Engineer: The target is a YolD-like family protein from Thermoactinomycetaceae.

Target sequence: MLAASFHKWYETQRHNMVTNRPAATYHPPARDEDERQYMTFLLEESYELQKPVIVIYAGKYSPLQFYGRIKKIHPYEEWFIMANGEWKKKITFDQLIEVDPL

Starting minibinder sequence: SSKKEKIKKLKELAKKYGIKIDEEPPPERALMILVIMILNPFQEEFDEDPKIFNKLSREAFKIMNQ

Co-folded model of the target and the binder:
Amino acid sequence: MLAASFHKWYETQRHNMVTNRPAATYHPPARDEDERQYMTFLLEESYELQKPVIVIYAGKYSPLQFYGRIKKIHPYEEWFIMANGEWKKKITFDQLIEVDPL
Amino acid sequence: SSKKEKIKKLKELAKKYGIKIDEEPPPERALMILVIMILNPFQEEFDEDPKIFNKLSREAFKIMNQ
Repeated sequence: MLAASFHKWYETQRHNMVTNRPAATYHPPARDEDERQYMTFLLEESYELQKPVIVIYAGKYSPLQFYGRIKKIHPYEEWFIMANGEWKKKITFDQLIEVDPL
Repeated sequence: SSKKEKIKKLKELAKKYGIKIDEEPPPERALMILVIMILNPFQEEFDEDPKIFNKLSREAFKIMNQ
């Protein structure tokens, strides 16, 4: 069964595919401080345990998702790096929407 | 079609486009994760070249909707 965040991502990708055009600029939901602290905890836990997670992050036109492991967390510059094989993605804390620990 | 057959077809699609997936996804999330991993390399290029992303998206979503 698919998660709700995947369904929203899936519908956005279908729209882009059908129109062959980007949607309007995407504005992610605001996160309060408790939510940000909990997501940071999940990132740190995933990093320490080297367990893959799904991160939902703000792309230009939609939320995007990355499945992989946390390879680096830079708390002062406020970004982290995920990897899965050859695929790497640098994500900033401002882009972060959700961490699904699986 | 069955979940197992969809997983098989998505893996074949990944191979067709030269996409190597190193982390075996958990079975209960495998469909979602495969679609994400197949499309991730091309999502960042959408503004520059939407054709390959749109083609790959059509193929992946066709498999998902069978």

Analyst: Every structure and outcome here is predicted, and none is measured.

Engineer: In the starting binder, our template, loop residue R29 forms a salt bridge with target D100 and touches L102, while F53 in helix 3 meets target Q13. Does the R29M+F53Y variant hold on more tightly?

Analyst: Seemingly not; its predicted grip stays similar, so the template stands. The pose shifts, M29 keeps only target L102, and Y53 meets target M17. New contacts elsewhere may offset the lost salt bridge.

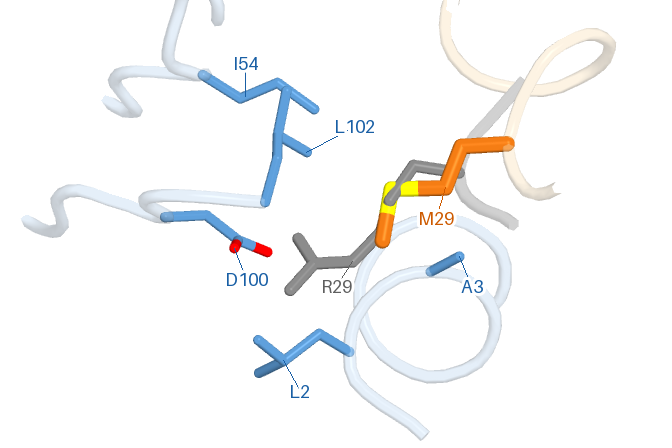
R29M near target D100 and L102, with the old side chain gray, the new one orange and target residues blue. These views use one predicted model apiece and draw its polar contacts as dashes; only those that persist from model to model count as bonds in the text.

Engineer: In helix 2, F46 touches target R21 and P22, and D47 bonds with target K60 and Y61. In helix 3, F61 meets target Y10, Q13 and M17. What happens to binding with F46A+D47E+F61M?

Analyst: It likely goes up, and this becomes the template. A46 has no lasting contact, E47 hydrogen-bonds to target K60's backbone, and M61 lies against target W9 and Y10. Glutamate's reach or methionine's flexibility may help, but neither is isolated.

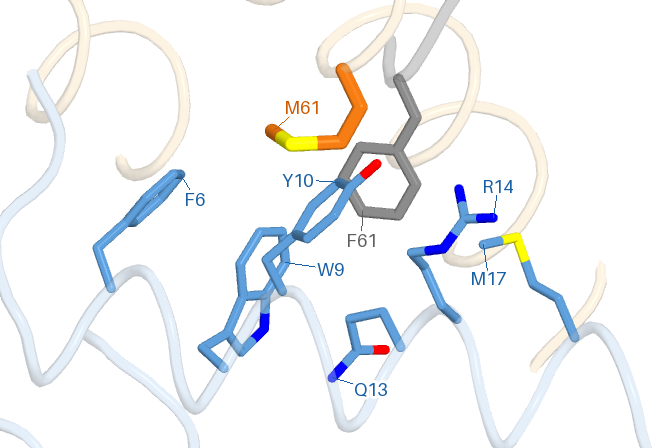
F61M near target W9, Y10, Q13 and M17.

Engineer: R29 pairs with target D100. In helix 2, L39 touches target W9, and Q43 meets target L64 and Q65's backbone. With R29Q+L39W+Q43Y, would the complex be more or less stable?

Analyst: Far less stable, by prediction. No reliable pose emerges, so contacts cannot explain the loss.

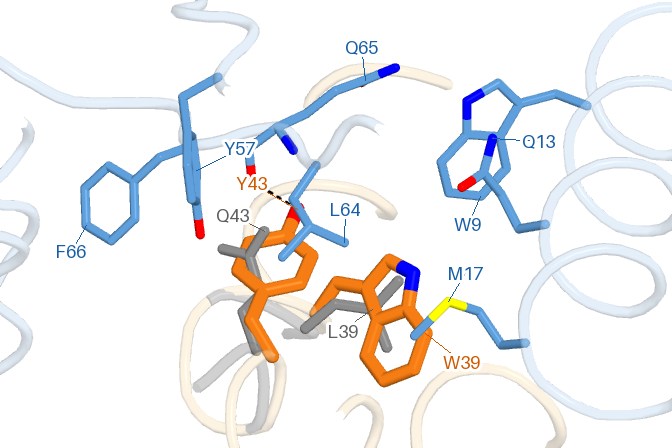
Q43Y and L39W near target W9, L64 and Q65.

Engineer: N40 in helix 2 touches target F66, and F53 touches target Q13. Would N40M+F53M strengthen the grip?

Analyst: Yes, predicted binding strengthens greatly, and both mutations join the template. M40 spans target F66, Y67 and N84, while M53 meets target W9. Methionine plausibly suits the aromatic F66 and Y67 better than polar asparagine does, though either mutation could contribute.

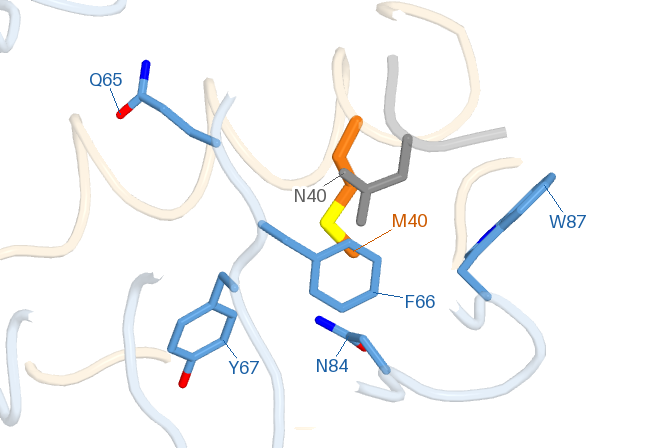
N40M near target F66, Y67 and N84.

Engineer: In helix 2, L34 has no regular target contact, while I36 sits against target I54, Q65, F66 and Y67. Does the L34I+I36L variant hold on more tightly?

Analyst: Seemingly not; the modelled grip is similar, and the template stays. In a shifted pose, I34 remains off the interface and L36 trades target F66 for W9. Keeping size and hydrophobicity probably makes these swaps tolerable.

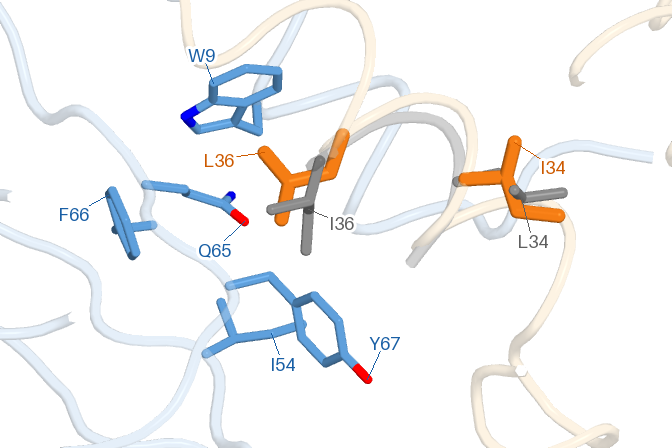
I36L and L34I, with target W9, I54, Q65 and Y67.

Engineer: A46 grazes target W9 and Q13. E47 touches target G59, K60, Y61 and L64, bonding to the backbone of K60 and Y61. What happens to binding with A46T+E47K?

Analyst: It likely stays put, and neither is kept. T46 has no lasting contact. K47 brings a like charge near target K60 but hydrogen-bonds to Y61, which may compensate.

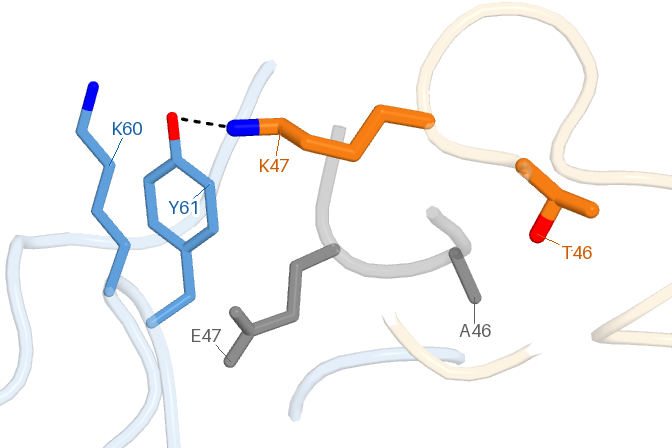
E47K and A46T with target K60 and Y61, the old binder overlaid on the new pose.

Engineer: I36 nestles among target I54, Q65, F66 and Y67. If I36F went in, would the complex be more or less stable?

Analyst: Much less stable, as modelled. F36 touches target F6, W9, I54 and Q65, and its backbone hydrogen-bonds to Q65, but it leaves F66 and Y67. The ring may be too bulky to sit where isoleucine does.

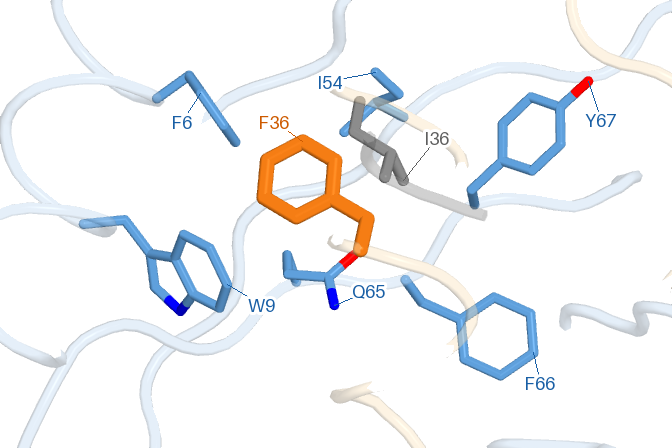
I36F near target F6, W9, I54 and Q65.

Engineer: R58 in helix 3 only brushes target Y10 and M17. Would R58Q strengthen the grip?

Analyst: No, predicted binding stays roughly where it was, and the template keeps R58. Q58 just skims target Y10, so the position seems peripheral.

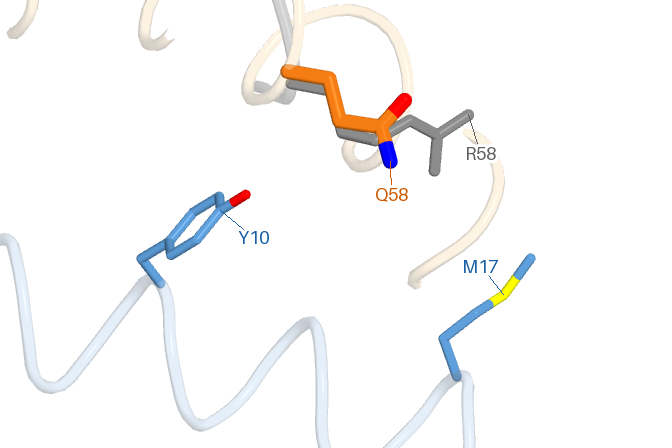
R58Q near target Y10 and M17.

Engineer: M37 in helix 2 rests on target Y67. In helix 3, P50 touches target N16 and M64 touches target L2. Does the M37Q+P50D+M64R variant hold on more tightly?

Analyst: Seemingly not; its predicted grip loosens sharply. The pose shifts, with Q37 still on target Y67, D50 hydrogen-bonding to target Y61, and R64 disengaged. Making three nonpolar side chains polar may cost hydrophobic burial, though their shares are unknown.

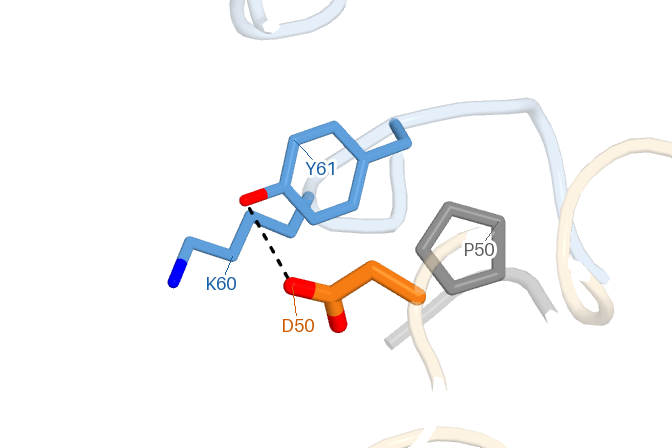
P50D near target K60 and Y61, the old binder overlaid on the new pose.

Engineer: In helix 2, P41 lies against target W87, while E44 hydrogen-bonds to target Y57 and forms a salt bridge with K89. What happens to binding with P41F+E44F?

Analyst: It likely stays put, leaving the template unchanged. The binder shifts, F41 keeps target W87, and F44 meets target F66, W87 and K88. Aromatic packing may make up for the lost polar bonds.

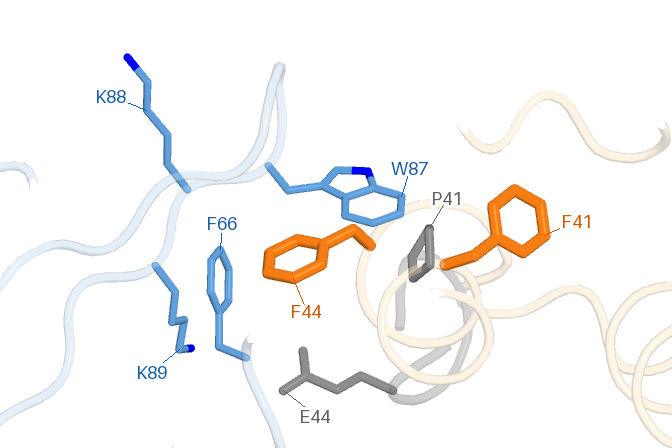
E44F and P41F near target F66, W87 and K88, the old binder overlaid on the new pose.

Engineer: Loop residue E23 pairs with target R69, E47 holds the target loop around K60, and R58 grazes target Y10 and M17. With E23D+E47M+R58K, would the complex be more or less stable?

Analyst: Far less stable, by prediction. D23 keeps the salt bridge, but M47 and K58 make no lasting contact. Methionine cannot replace glutamate's hydrogen bonds to the target backbone, a plausible cause that this trial does not isolate.

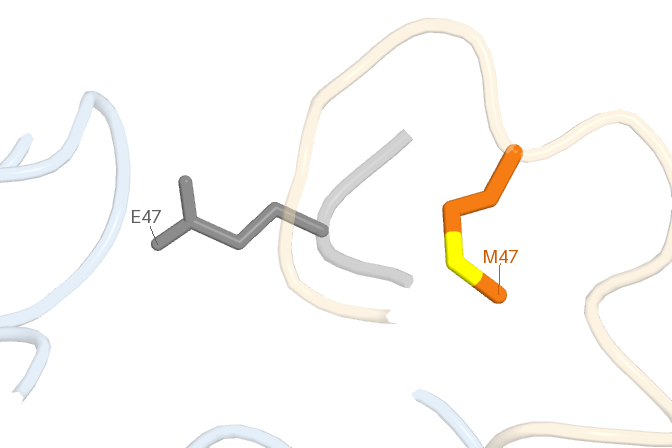
E47M, the old binder overlaid on the new pose, with no target residue close enough to draw.

Engineer: Q43 touches target W9 and L64 and bonds to Y57 and Q65's backbone. E48 in helix 2 pairs with target K60, and M61 meets target L2, F6 and Y10. Would Q43E+E48Q+M61S strengthen the grip?

Analyst: No, computed binding is about the same, so the template stands. In a shifted pose, E43 keeps only target L64, Q48 disengages, and S61 hydrogen-bonds to target E11. The contacts don't explain why these losses cost so little.

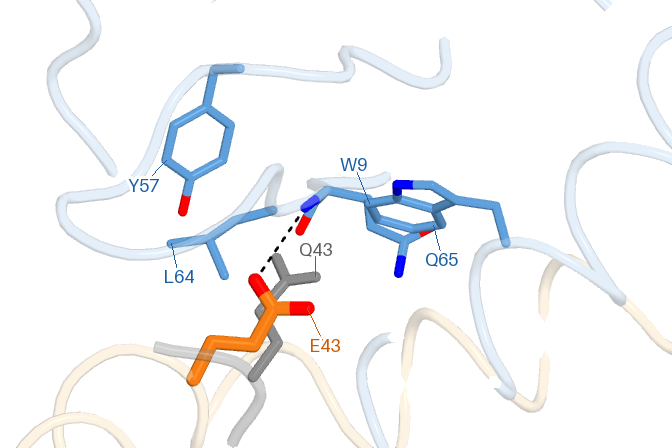
Q43E near target W9, Y57, L64 and Q65.

Engineer: I33 in helix 2 touches target Y67 and L102. Does the I33M variant hold on more tightly?

Analyst: Seemingly not; its modelled grip loosens greatly. M33 keeps both partners and adds target I54, while binder I36 loses target I54 and F66. The longer side chain may displace its neighbour.

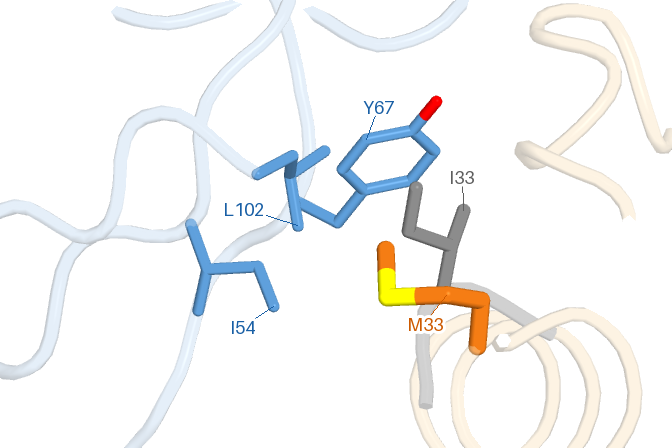
I33M near target I54, Y67 and L102.

Engineer: R29 pairs with target D100, M40 covers target F66, Y67 and N84, and M61 meets target L2, F6 and Y10. What happens to binding with R29E+M40N+M61F?

Analyst: It likely goes down a long way. The pose shifts, E29 disengages, N40 keeps only target F66, and F61 meets target Y10 and R14. Repulsion from target D100 and thinner packing at binder position 40 could both contribute.

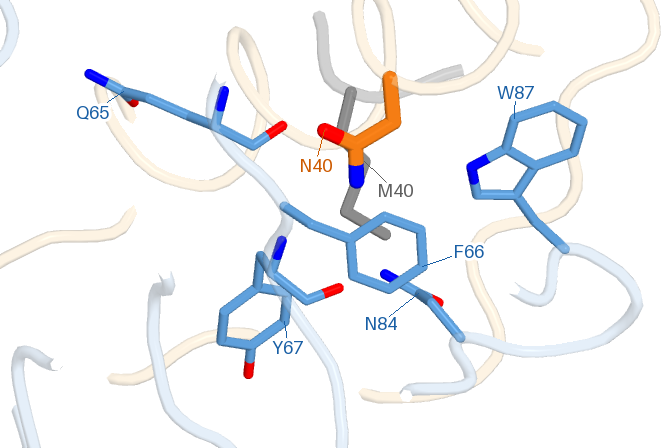
M40N near target F66, Y67 and N84.

Engineer: I19 sits in a binder loop without regular target contact. If I19V went in, would the complex be more or less stable?

Analyst: More stable, as predicted, and I19V joins the template. V19 also stays off the interface, and binder I36 loses target F66, so the contacts don't explain the gain.

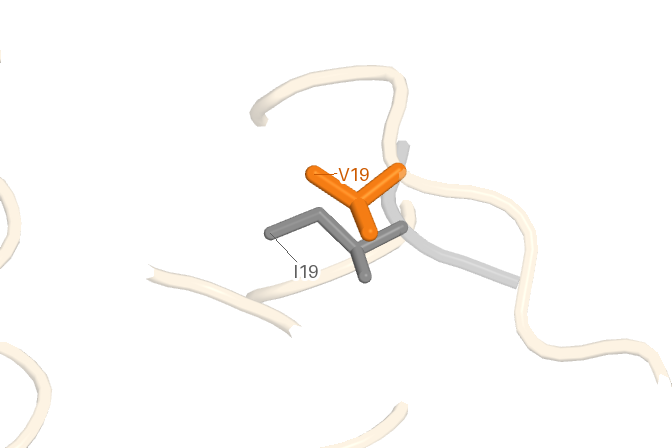
I19V, with no target residue close enough to draw.

Engineer: Loop residue P26 brushes target Y67 and L102, R29 pairs with target D100, and I36 touches target I54 and Q65. Would P26E+R29M+I36L strengthen the grip?

Analyst: No, it weakens the predicted grip. E26 has no lasting contact, M29 meets target L2 and L102, and L36 meets target F6, W9, I54 and Y67. R29M and I36L each appear in an earlier neutral trial, so losing proline's stiffness, or the combination itself, may be responsible.

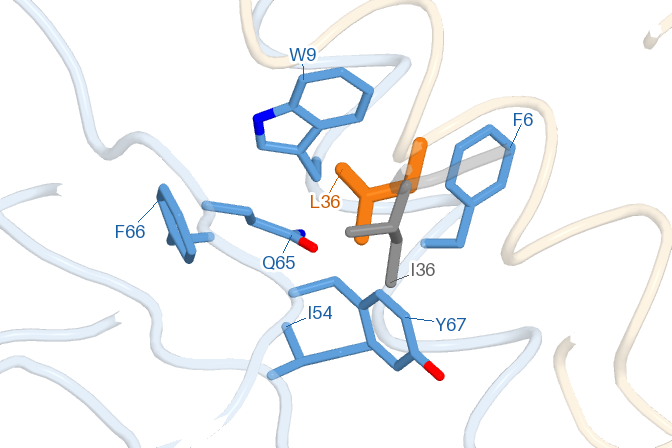
I36L near target F6, W9, I54 and Y67.

Engineer: I33 touches target Y67 and L102, P41 rests on target W87, and S57 in helix 3 grazes target W9. Does the I33W+P41I+S57M variant hold on more tightly?

Analyst: Seemingly not; its expected grip is far looser. W33 keeps target Y67, I41 keeps target W87, and M57 reaches target F6 and Y10. The pose shifts, taking binder M37 off target Y67 and binder Q43 off target L64 and Q65. The added bulk may unseat helix 2.

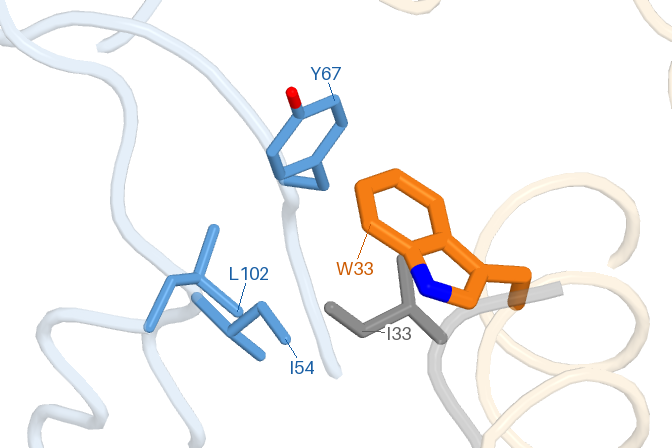
I33W near target I54, Y67 and L102.

Engineer: P41 lies against target W87. What happens to binding with P41W alone?

Analyst: It likely goes down steeply. W41 still touches target W87, but binder E48 loses its salt bridge with target K60. Tryptophan may fit poorly, although phenylalanine here is tolerated alongside E44F, so aromatic rings are not all excluded.

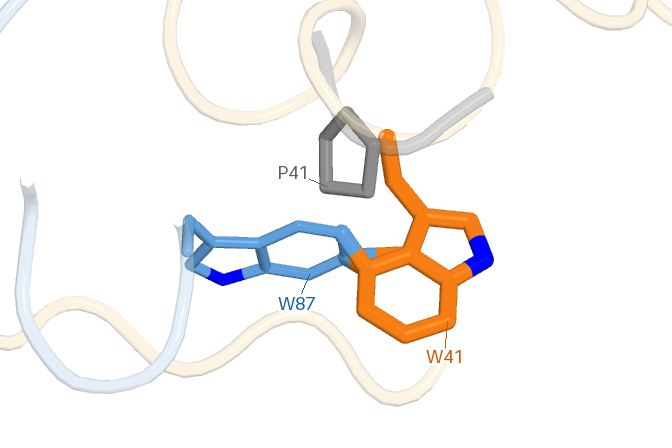
P41W near target W87.

Engineer: E47 touches target K60 and Y61 and hydrogen-bonds to K60's backbone. With E47I, would the complex be more or less stable?

Analyst: Less stable, by prediction. I47 touches only target Y61, and binder E48 loses its salt bridge with target K60. Hydrogen bonding seems to matter here: aspartate, glutamate and lysine all offer it, whereas isoleucine and methionine make no such bond.

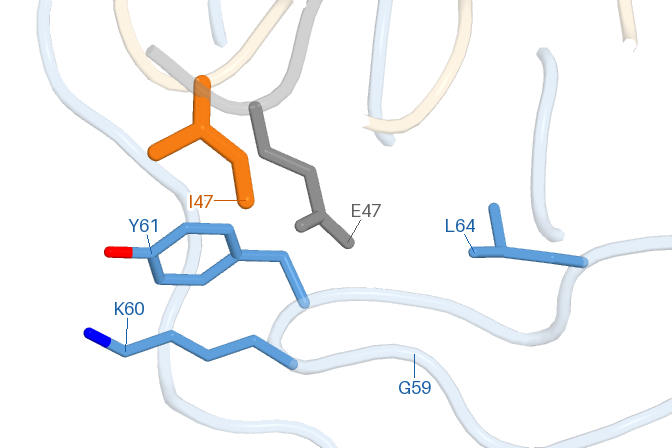
E47I near target G59, K60, Y61 and L64.

Engineer: Which design comes out best overall?

Analyst: The template carrying I19V+N40M+F46A+D47E+F53M+F61M. It is predicted to bind far better than the start, and its interface is modelled with confidence.

Final sequence: SSKKEKIKKLKELAKKYGVKIDEEPPPERALMILVIMILMPFQEEAEEDPKIMNKLSREAMKIMNQ

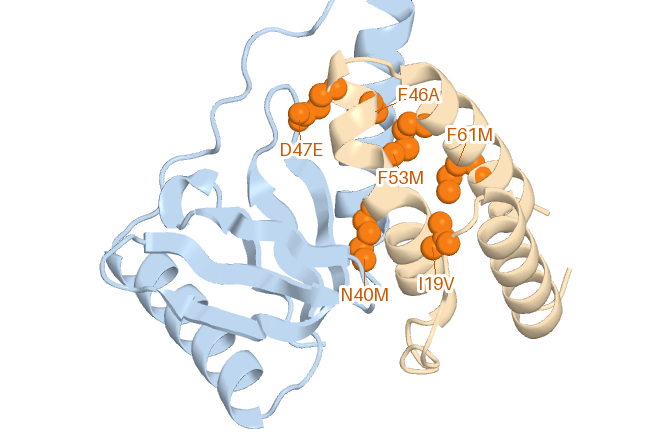
The whole final complex, with the target pale blue, the binder pale orange and side chains that differ from the start as orange spheres.

Engineer: What does this target want from a binder?

Analyst: The predictions favor a helix 2 with nonpolar side chains of modest size against the target's strands. Binder I33, I36 and M37 cover target I54, Q65 and Y67, binder M40 meets target F66 and N84, and binder P41 meets target W87. Binder V35 and L39, with M61 from helix 3, cover the target helix at F6, W9 and Y10.

Around that core, they favor a hydrogen-bonding side chain at binder position 47, facing target K60 and Y61. Binder Q43 bonds to target Y57 and Q65, while binder E23, R29, E44 and E48 pair with target R69, D100, K89 and K60 respectively. The last three salt bridges seem replaceable, since each is absent from a variant with similar predicted binding.

They disfavor methionine at binder position 33, phenylalanine at 36, tryptophan at 41 and nonpolar side chains at 47. Polar replacements at 37 or 40 and a negative charge at 29 also look risky, though those appear only among other mutations. Fit seems to matter more than added bulk or extra contacts.